# Editing a minibinder against a Bacteroidota VOC domain-containing protein

The target is a VOC domain-containing protein from Bacteroidota, possibly a single domain of it: MFHIAFPILNLKETIKFYTKVLNATIGRSSSNWADFNLYGNQITVQVAGNFRKKTPVLGKEGVPLSHFGIVLELSEWHKTKQQMIANNIPFLVHPRIVFEGEVGEQHTFFVEDPNGYSIEFKGFKSLDKVFQSK

The starting design is a 78-residue minibinder: SLSDEELAQLHLAEMTEYVRRARANGEHEISVEDLALIADVIFDDAPPDVARRGFALFLAAYRRHGGDPDRIRAALQQ

Structure prediction before any mutation:
């Protein structure tokens, strides 16, 4: 289980995105913060005024340098991809296969949350391969 | 476009699926406050009277069936 916390602009919009679009559930909450259970990981968000950092991108694919993500079995990755489409969420980086046919083959896409944070979803045919080097 | 009744049924199904996800995540007891917060998010596009009645129906079904999403779904489809 992993934990991350970050500041946000608007609690209601963040809850809407994380629960309706990302399928998270709320653990604990208050008027200006909430804990999400996102695929078994704890995400804590807290309203902290008007701030936003634009994440630098890498290469012509535009991969955000600063992001967090969820690693899924491929079937769940496809379901999450379809959830983004069903909710009309534009892809920050479009669904694609990287390292196709090689060790480390994975499916990936990025979306942006309402606060400007970049979120990656990785899909592996088997979770045994997540740390495979050879 | 969806009628008020059709919109309410869609959102009641969304509420039920939220409860299913929460239970799968080990969250078997969801407070009234948390259910109200989720209902506010889910019914955001509905007229206020539709949202109030929808949440009241959902909460009654939730309490009656001990938060069991299959029983809640069945009760709300009547």
């Amino acid at each position: 289980m992993f934990h991350i916390a970050f500041p946000i602009l608007n609690l209601k919009e963040t809850i809407k995105f994380y629960t309706k679009v990302l399928n998270a559930t709320i653990g604990r909450s208050s008027s200006n913060w909430a804990d999400f259970n996102l695929y078994g990981n704890q995400i804590t968000v807290q309203v902290a005024g008007n701030f936003r950092k634009k994440t630098p991108v890498l290469g012509k694919e535009g991969v955000p340098l600063s992001h967090f993500g969820i690693v899924l079995e491929l079937s769940e990755w496809h379901k999450t991809k379809q959830q983004m489409i069903a909710n009309n969420i534009p892809f920050l980086v479009h669904p694609r296969i990287v390292f196709e046919g090689e060790v480390g083959e994975q499916h990936t896409f990025f979306v942006e949350d309402p606060n400007g944070y970049s979120i990656e979803f990785k899909g592996f045919k088997s979770l045994d391969k997540v740390f495979q080097s050879k | 476009s969806l009628s008020d009744e059709e919109l309410a049924q869609l959102h009641l199904a969304e509420m039920t699926e939220y409860v299913r996800r929460a239970r799968a995540n080990g969250e078997h007891e969801i407070s009234v406050e948390d259910l109200a917060l989720i209902a506010d998010v889910i019914f955001d596009d509905a007229p206020p009277d539709v949202a109030r009645r929808g949440f009241a129906l959902f909460l009654a079904a939730y309490r009656r069936h001990g938060g069991d999403p299959d029983r809640i779904r069945a009760a709300l489809q009547q």

The target site has a helical part (Lys12, Ile15, Lys16, Thr19, Lys20), a loop bearing Asn23, and strands (Thr25, Ile26, Gly27, Ser29, Asn37). The binder meets it mainly with helices 1 and 2. All structures and binding effects here are computed, not measured.

Each round edits the template, meaning the best design so far. Residues belong to the binder unless labelled as the target's.

## Round 1: p.Thr16Val

The edit p.Thr16Val is expected to hurt. Thr16, in helix 1, has no consistent target contact, yet replacing its hydroxyl with a methyl leaves the binder without a reliable placement. The contacts do not explain this, and the template is unchanged.

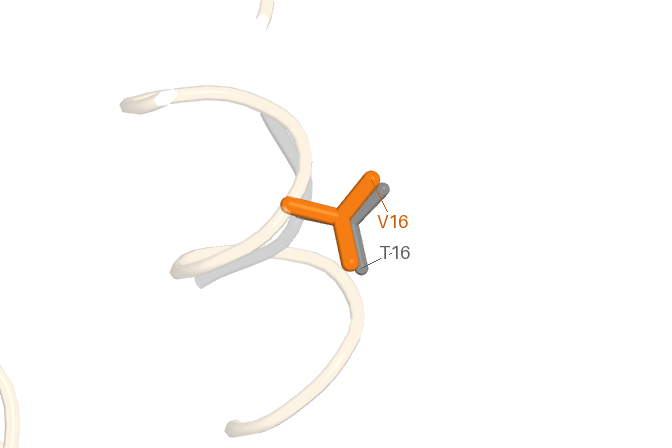
The p.Thr16Val variant overlaid on the earlier pose, old side chain gray and new orange; target residues, blue in close-ups, are too distant to appear. Throughout, dashed lines are the polar contacts of just the one model drawn; the description keeps to bonds found in a majority of the models.

## Round 2: p.Arg21Ala, p.Asn25Ser, p.Glu27Ser

Computed binding goes down with p.Arg21Ala, p.Asn25Ser and p.Glu27Ser. In helix 1, Arg21 hydrogen-bonds to the backbone of target Thr19 and Asn23, and Asn25 to target Thr25, while loop residue Glu27 only grazes the strands. The variant's pose is uncertain. Shorter side chains may fail to reach these partners, but no single edit can be blamed, and none is kept.

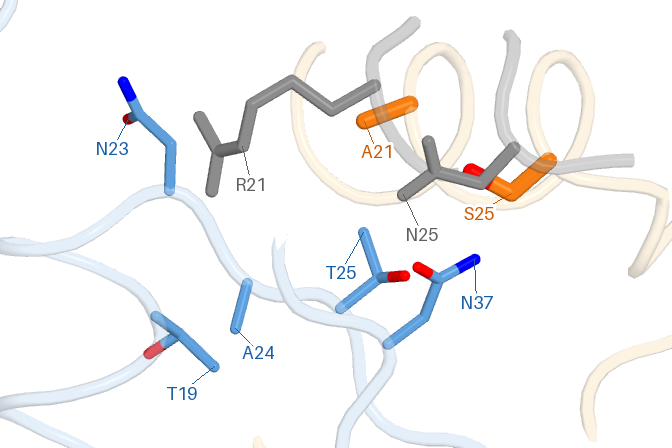
Edits p.Arg21Ala and p.Asn25Ser with target Thr19, Asn23, Thr25 and Asn37.

## Round 3: p.Tyr18Lys

The edit p.Tyr18Lys is predicted to be damaging and is dropped. From helix 1, Tyr18 rests against target Thr19 and Thr25 and hydrogen-bonds to the backbone of target Ile26. No dependable complex emerges with lysine, which probably cannot replace a rigid ring that both covers the surface and positions a hydroxyl.

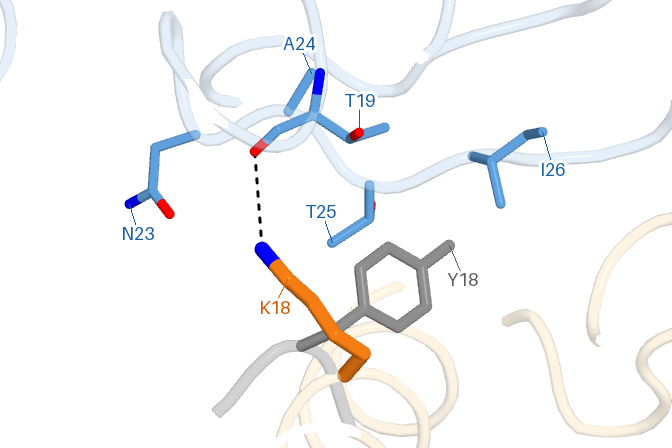
Edit p.Tyr18Lys beside target Thr19, Thr25 and Ile26.

## Round 4: p.Arg21Lys, p.Ala22Phe, p.Asp34Leu

With p.Arg21Lys, p.Ala22Phe and p.Asp34Leu, the modelled interaction gets weaker, so the template stays. Lysine offers fewer hydrogen-bond donors than Arg21, phenylalanine may crowd target Thr25 where Ala22 fits, and leucine cannot reproduce the hydrogen bond from Asp34, in helix 2, to target Ser29. Any of these could contribute, and the new geometry is unresolved.

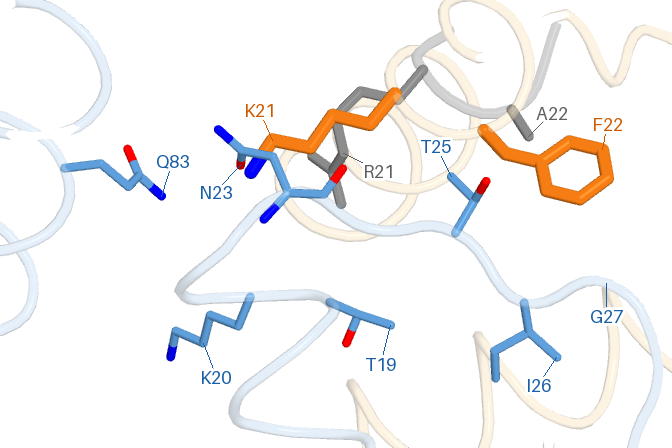
Edits p.Arg21Lys and p.Ala22Phe overlaid on the earlier pose, with target Thr19, Asn23 and Thr25.

## Round 5: p.Asp44Glu

Computed binding goes up with p.Asp44Glu. Loop residue Asp44 lies against target Lys12 and forms a salt bridge with it. Glu44 still touches that lysine but pairs its charge with target Lys16. The extra methylene plausibly lets the carboxylate find a better position on this positively charged helix. This variant becomes the template.

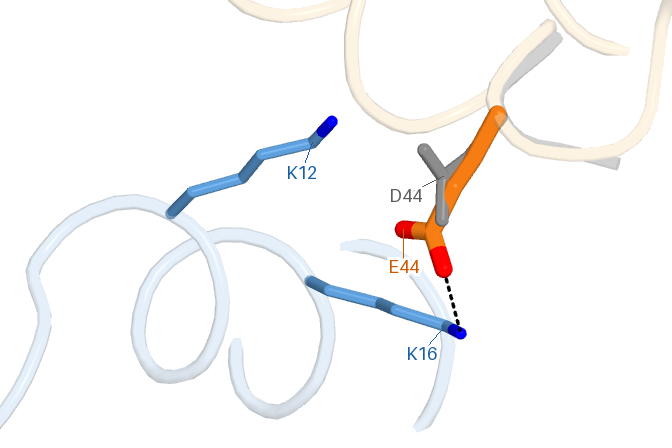
Edit p.Asp44Glu with target Lys12 and Lys16.

## Round 6: p.Glu27Lys, p.Leu37Phe, p.Glu44Arg

Together, p.Glu27Lys, p.Leu37Phe and p.Glu44Arg are expected to hurt badly and are discarded. Glu27 has no stable partner, Leu37 in helix 2 meets target Ile15, and Glu44 pairs with target Lys16. The variant cannot be placed with confidence. Arginine may repel the target lysines, or phenylalanine may be too bulky, but the effects are not separated.

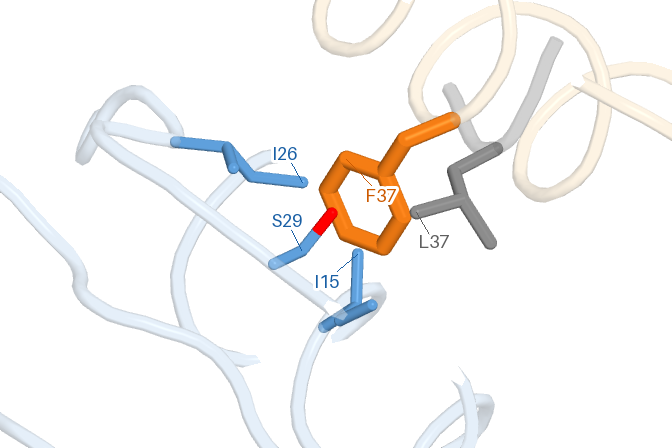
Edit p.Leu37Phe overlaid on the earlier pose, with target Ile15, Ile26 and Ser29.

## Round 7: p.Glu14Asp, p.Ile38Leu, p.Val41Leu

The modelled interaction gets much weaker with p.Glu14Asp, p.Ile38Leu and p.Val41Leu. Glu14, in helix 1, forms a salt bridge with target Lys20. In helix 2, Ile38 touches target Thr19 and Ile26, and Val41 target Ile15 and Lys16. The edits preserve charge and hydrophobicity yet leave no clear pose, suggesting that reach or shape matters somewhere in this set. None is retained.

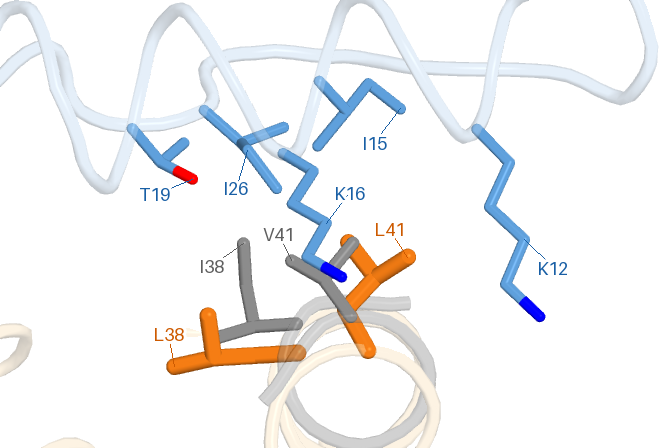
Edits p.Val41Leu and p.Ile38Leu with target Ile15, Lys16, Thr19 and Ile26.

## Round 8: p.Asn25Asp

The edit p.Asn25Asp is predicted to be highly damaging and is set aside. Asn25 hydrogen-bonds to target Thr25 and leans on target Asn37, whereas the variant has no trustworthy placement. Aspartate has nearly the same shape, so the likely cost is the lost amide donor or the added charge.

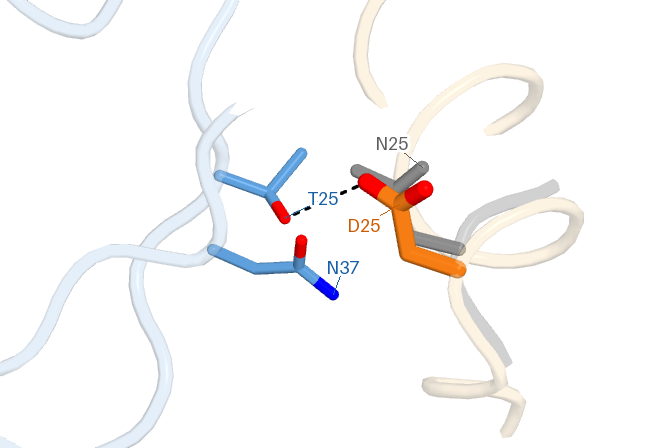
Edit p.Asn25Asp near target Thr25 and Asn37.

## Round 9: p.Asn25Arg, p.Glu27Val, p.Ile38Trp

After p.Asn25Arg, p.Glu27Val and p.Ile38Trp, computed binding goes down sharply, and the template stands. Much larger residues replace Asn25 at target Thr25 and Ile38 at target Thr19 and Ile26, while Glu27 has no lasting contact to lose. Crowding is plausible, though the pose is too uncertain to show it.

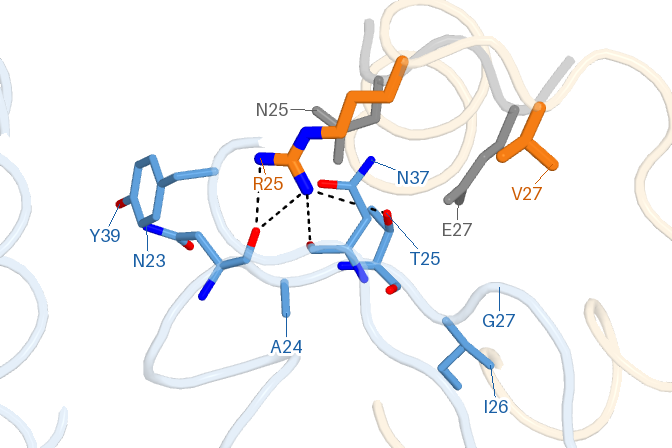
Edits p.Asn25Arg and p.Glu27Val with target Thr25, Gly27, Asn37 and Tyr39.

## Round 10: p.Tyr18Gln, p.Leu37Met, p.Asp40Trp

The combination of p.Tyr18Gln, p.Leu37Met and p.Asp40Trp is expected to hurt greatly and is not kept. It removes the ring lying on target Thr25, puts a more flexible chain opposite target Ile15, and deletes a helix 2 carboxylate that pairs with target Lys12. No convincing complex results, and each edit's share is unknown.

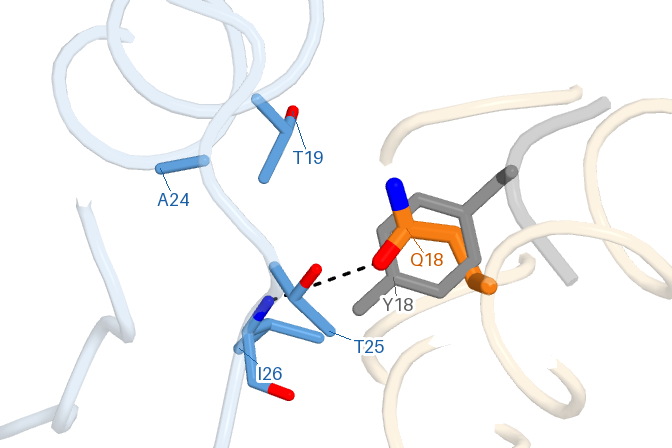
Edit p.Tyr18Gln with target Thr19, Thr25 and Ile26.

## Round 11: p.Asp34Asn

With p.Asp34Asn, the modelled interaction gets much stronger. Asp34 hydrogen-bonds only to target Ser29. Asn34 keeps that bond, settles against target Ile26, and adds hydrogen bonds to the backbone of target Ile26 and Gly27. An amide can donate as well as accept, which probably suits the exposed strand backbone. The gain comes despite Glu44 now approaching the like-charged target Glu13. Asn34 joins Glu44 in the template.

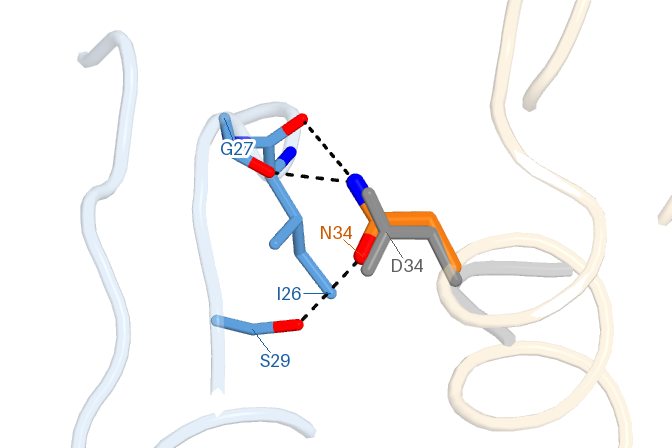
Edit p.Asp34Asn beside target Ile26, Gly27 and Ser29.

## Round 12: p.Ile30Thr

Computed binding goes down steeply with p.Ile30Thr, which is dropped. Neither residue at this loop position holds a target contact. Elsewhere, Asn34 loses its bond to target Ser29 and Glu44 its packing against target Lys16, while Asp45 gains salt bridges with target Lys16 and Lys20. The effect seems indirect, perhaps through the binder's own fold.

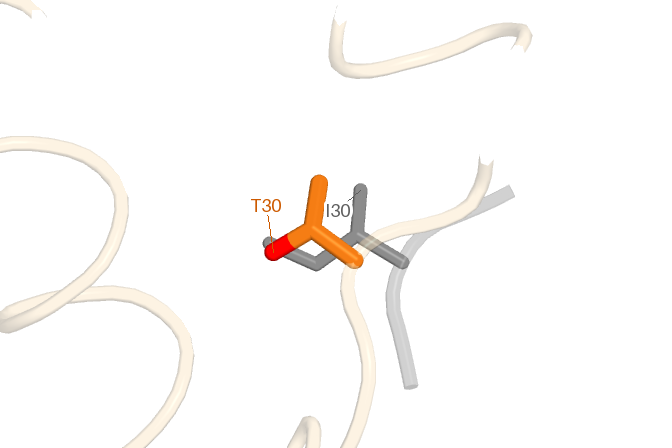
Edit p.Ile30Thr, with no target residue close enough to draw.

## Round 13: p.Glu44Tyr

The edit p.Glu44Tyr is predicted to be severely damaging. In the current template, Glu44 forms salt bridges with target Lys12 and Lys16. Neutral, bulky tyrosine can make neither, which may be why the binder's placement becomes doubtful. Glu44 stays.

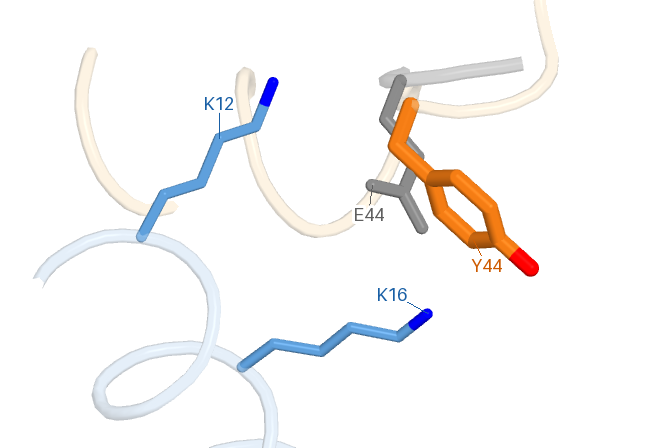
Edit p.Glu44Tyr near target Lys12 and Lys16.

## Round 14: p.Ile38Val

The modelled interaction gets far weaker with p.Ile38Val, so Ile38 remains. Isoleucine sits against target Thr19 and Ile26, whereas valine, one carbon smaller, only brushes the latter. Glu44 also loses its hold on target Lys16. New contacts from Tyr18 to target Thr19 and Asp45 to target Lys16 apparently cannot offset the poorer fit.

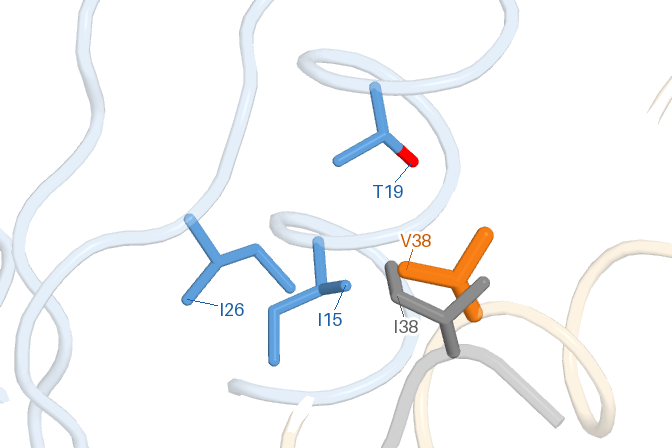
Edit p.Ile38Val with target Ile15, Thr19 and Ile26.

## Round 15: p.Arg21Tyr

The edit p.Arg21Tyr is expected to hurt substantially and is discarded. Tyrosine still lies against target Asn23 but lacks arginine's hydrogen bond to the backbone of target Thr19, suggesting that packing alone is insufficient here. Among other shifts, Asn34 loses its bond to target Ser29 and Glu27 gains one to target Asn37.

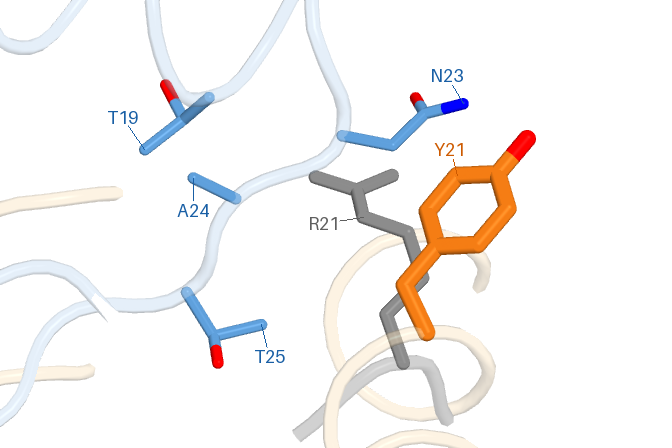
Edit p.Arg21Tyr with target Thr19, Asn23, Ala24 and Thr25.

## Round 16: p.Asp40Ala

The edit p.Asp40Ala is predicted to be tolerated, with computed binding about level. Asp40 both touches target Lys12 and pairs with its charge. Alanine scarcely reaches it, and Glu44 also loses its bridge to that lysine. These ion pairs may contribute little, as is common where water competes for charges. With no gain, the template keeps Asp40.

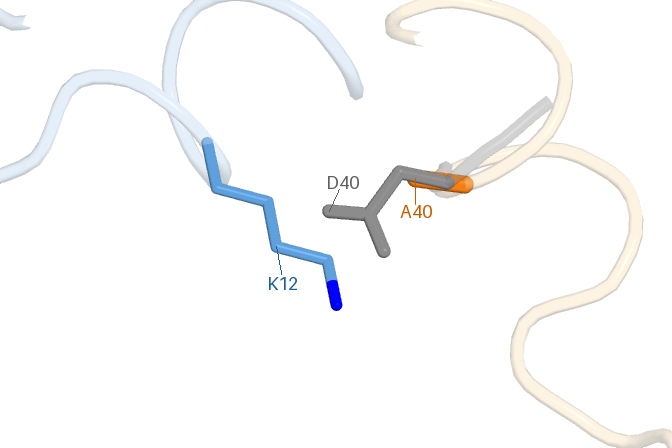
Edit p.Asp40Ala beside target Lys12.

## Round 17: p.Glu33Leu

With p.Glu33Leu, computed binding goes down by a wide margin. Glu33, in helix 2, has no persistent target contact, while leucine gains one against target Ser29. The contacts leave the loss unexplained, and the edit is not kept.

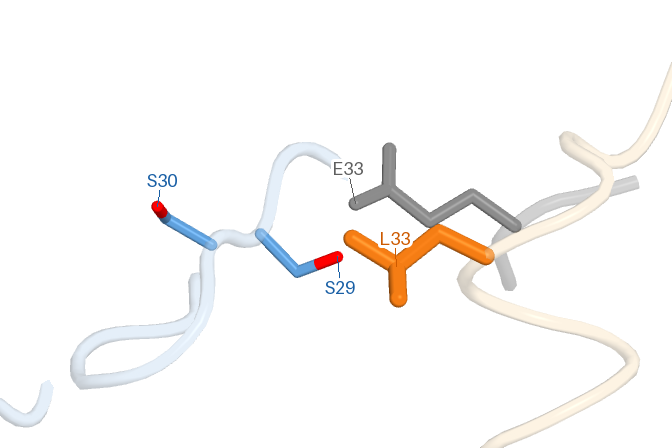
Edit p.Glu33Leu near target Ser29 and Ser30.

## Round 18: p.Leu10Glu, p.Ala24Arg, p.Glu29Asn

Together, p.Leu10Glu, p.Ala24Arg and p.Glu29Asn are predicted to be advantageous and enter the template. Positions 10 and 24 in helix 1 and loop position 29 make no consistent target contact before or after, so contacts offer no explanation. A more polar helix surface might favor the binder's fold, but no individual edit can be credited.

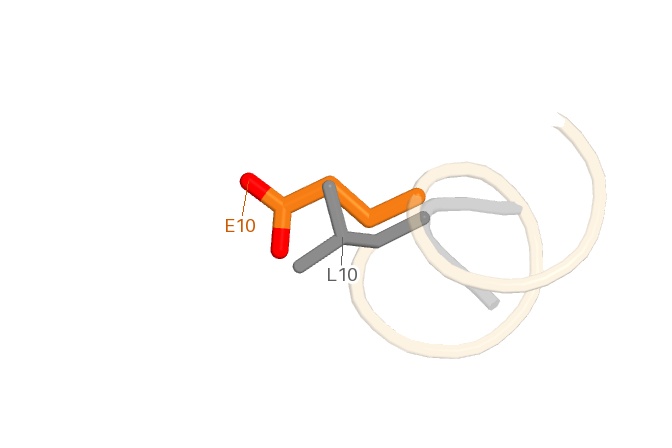
Edit p.Leu10Glu, with no target residue within drawing distance.

## The resulting design

The best design carries p.Leu10Glu, p.Ala24Arg, p.Glu29Asn, p.Asp34Asn and p.Asp44Glu. Its interface is confidently predicted, and its computed binding is far better than the starting design's.

Final sequence: SLSDEELAQEHLAEMTEYVRRARRNGEHNISVENLALIADVIFEDAPPDVARRGFALFLAAYRRHGGDPDRIRAALQQ

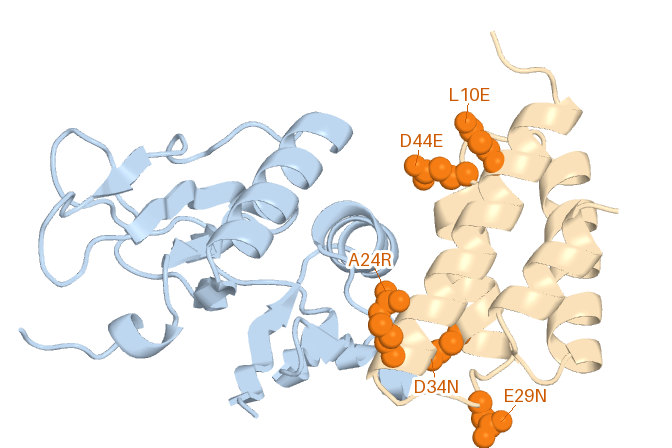
The whole final complex, target pale blue and binder pale orange, with side chains that differ from the start as orange spheres.

## What this target wants from a binder

Along the target's loop and strands, the predictions favor well-placed hydrogen-bonding groups. Asn34 reaches target Ser29 and the backbone of target Gly27, and Asn25 meets target Thr25. At both positions, a neutral amide fares far better than aspartate. Position 18 favors tyrosine's ring and hydroxyl, and position 21 arginine's long reach to the target backbone.

For hydrophobic packing, the predictions favor Ile38 against target Thr19 and Ile26. Ala22, Leu37 and Val41 supply further packing, although they are tested only in combinations.

At the target's lysines, glutamate is favored at position 44, within reach of target Lys16. Glu14 pairs with target Lys20 but is never edited alone, while the charge of Asp40 appears dispensable.

The predictions argue against acids at binder positions 25 and 34, lysine at 18, tyrosine at 21 or 44, and a smaller side chain at 38. They also favor keeping Ile30 and Glu33, which matter even without a lasting target contact.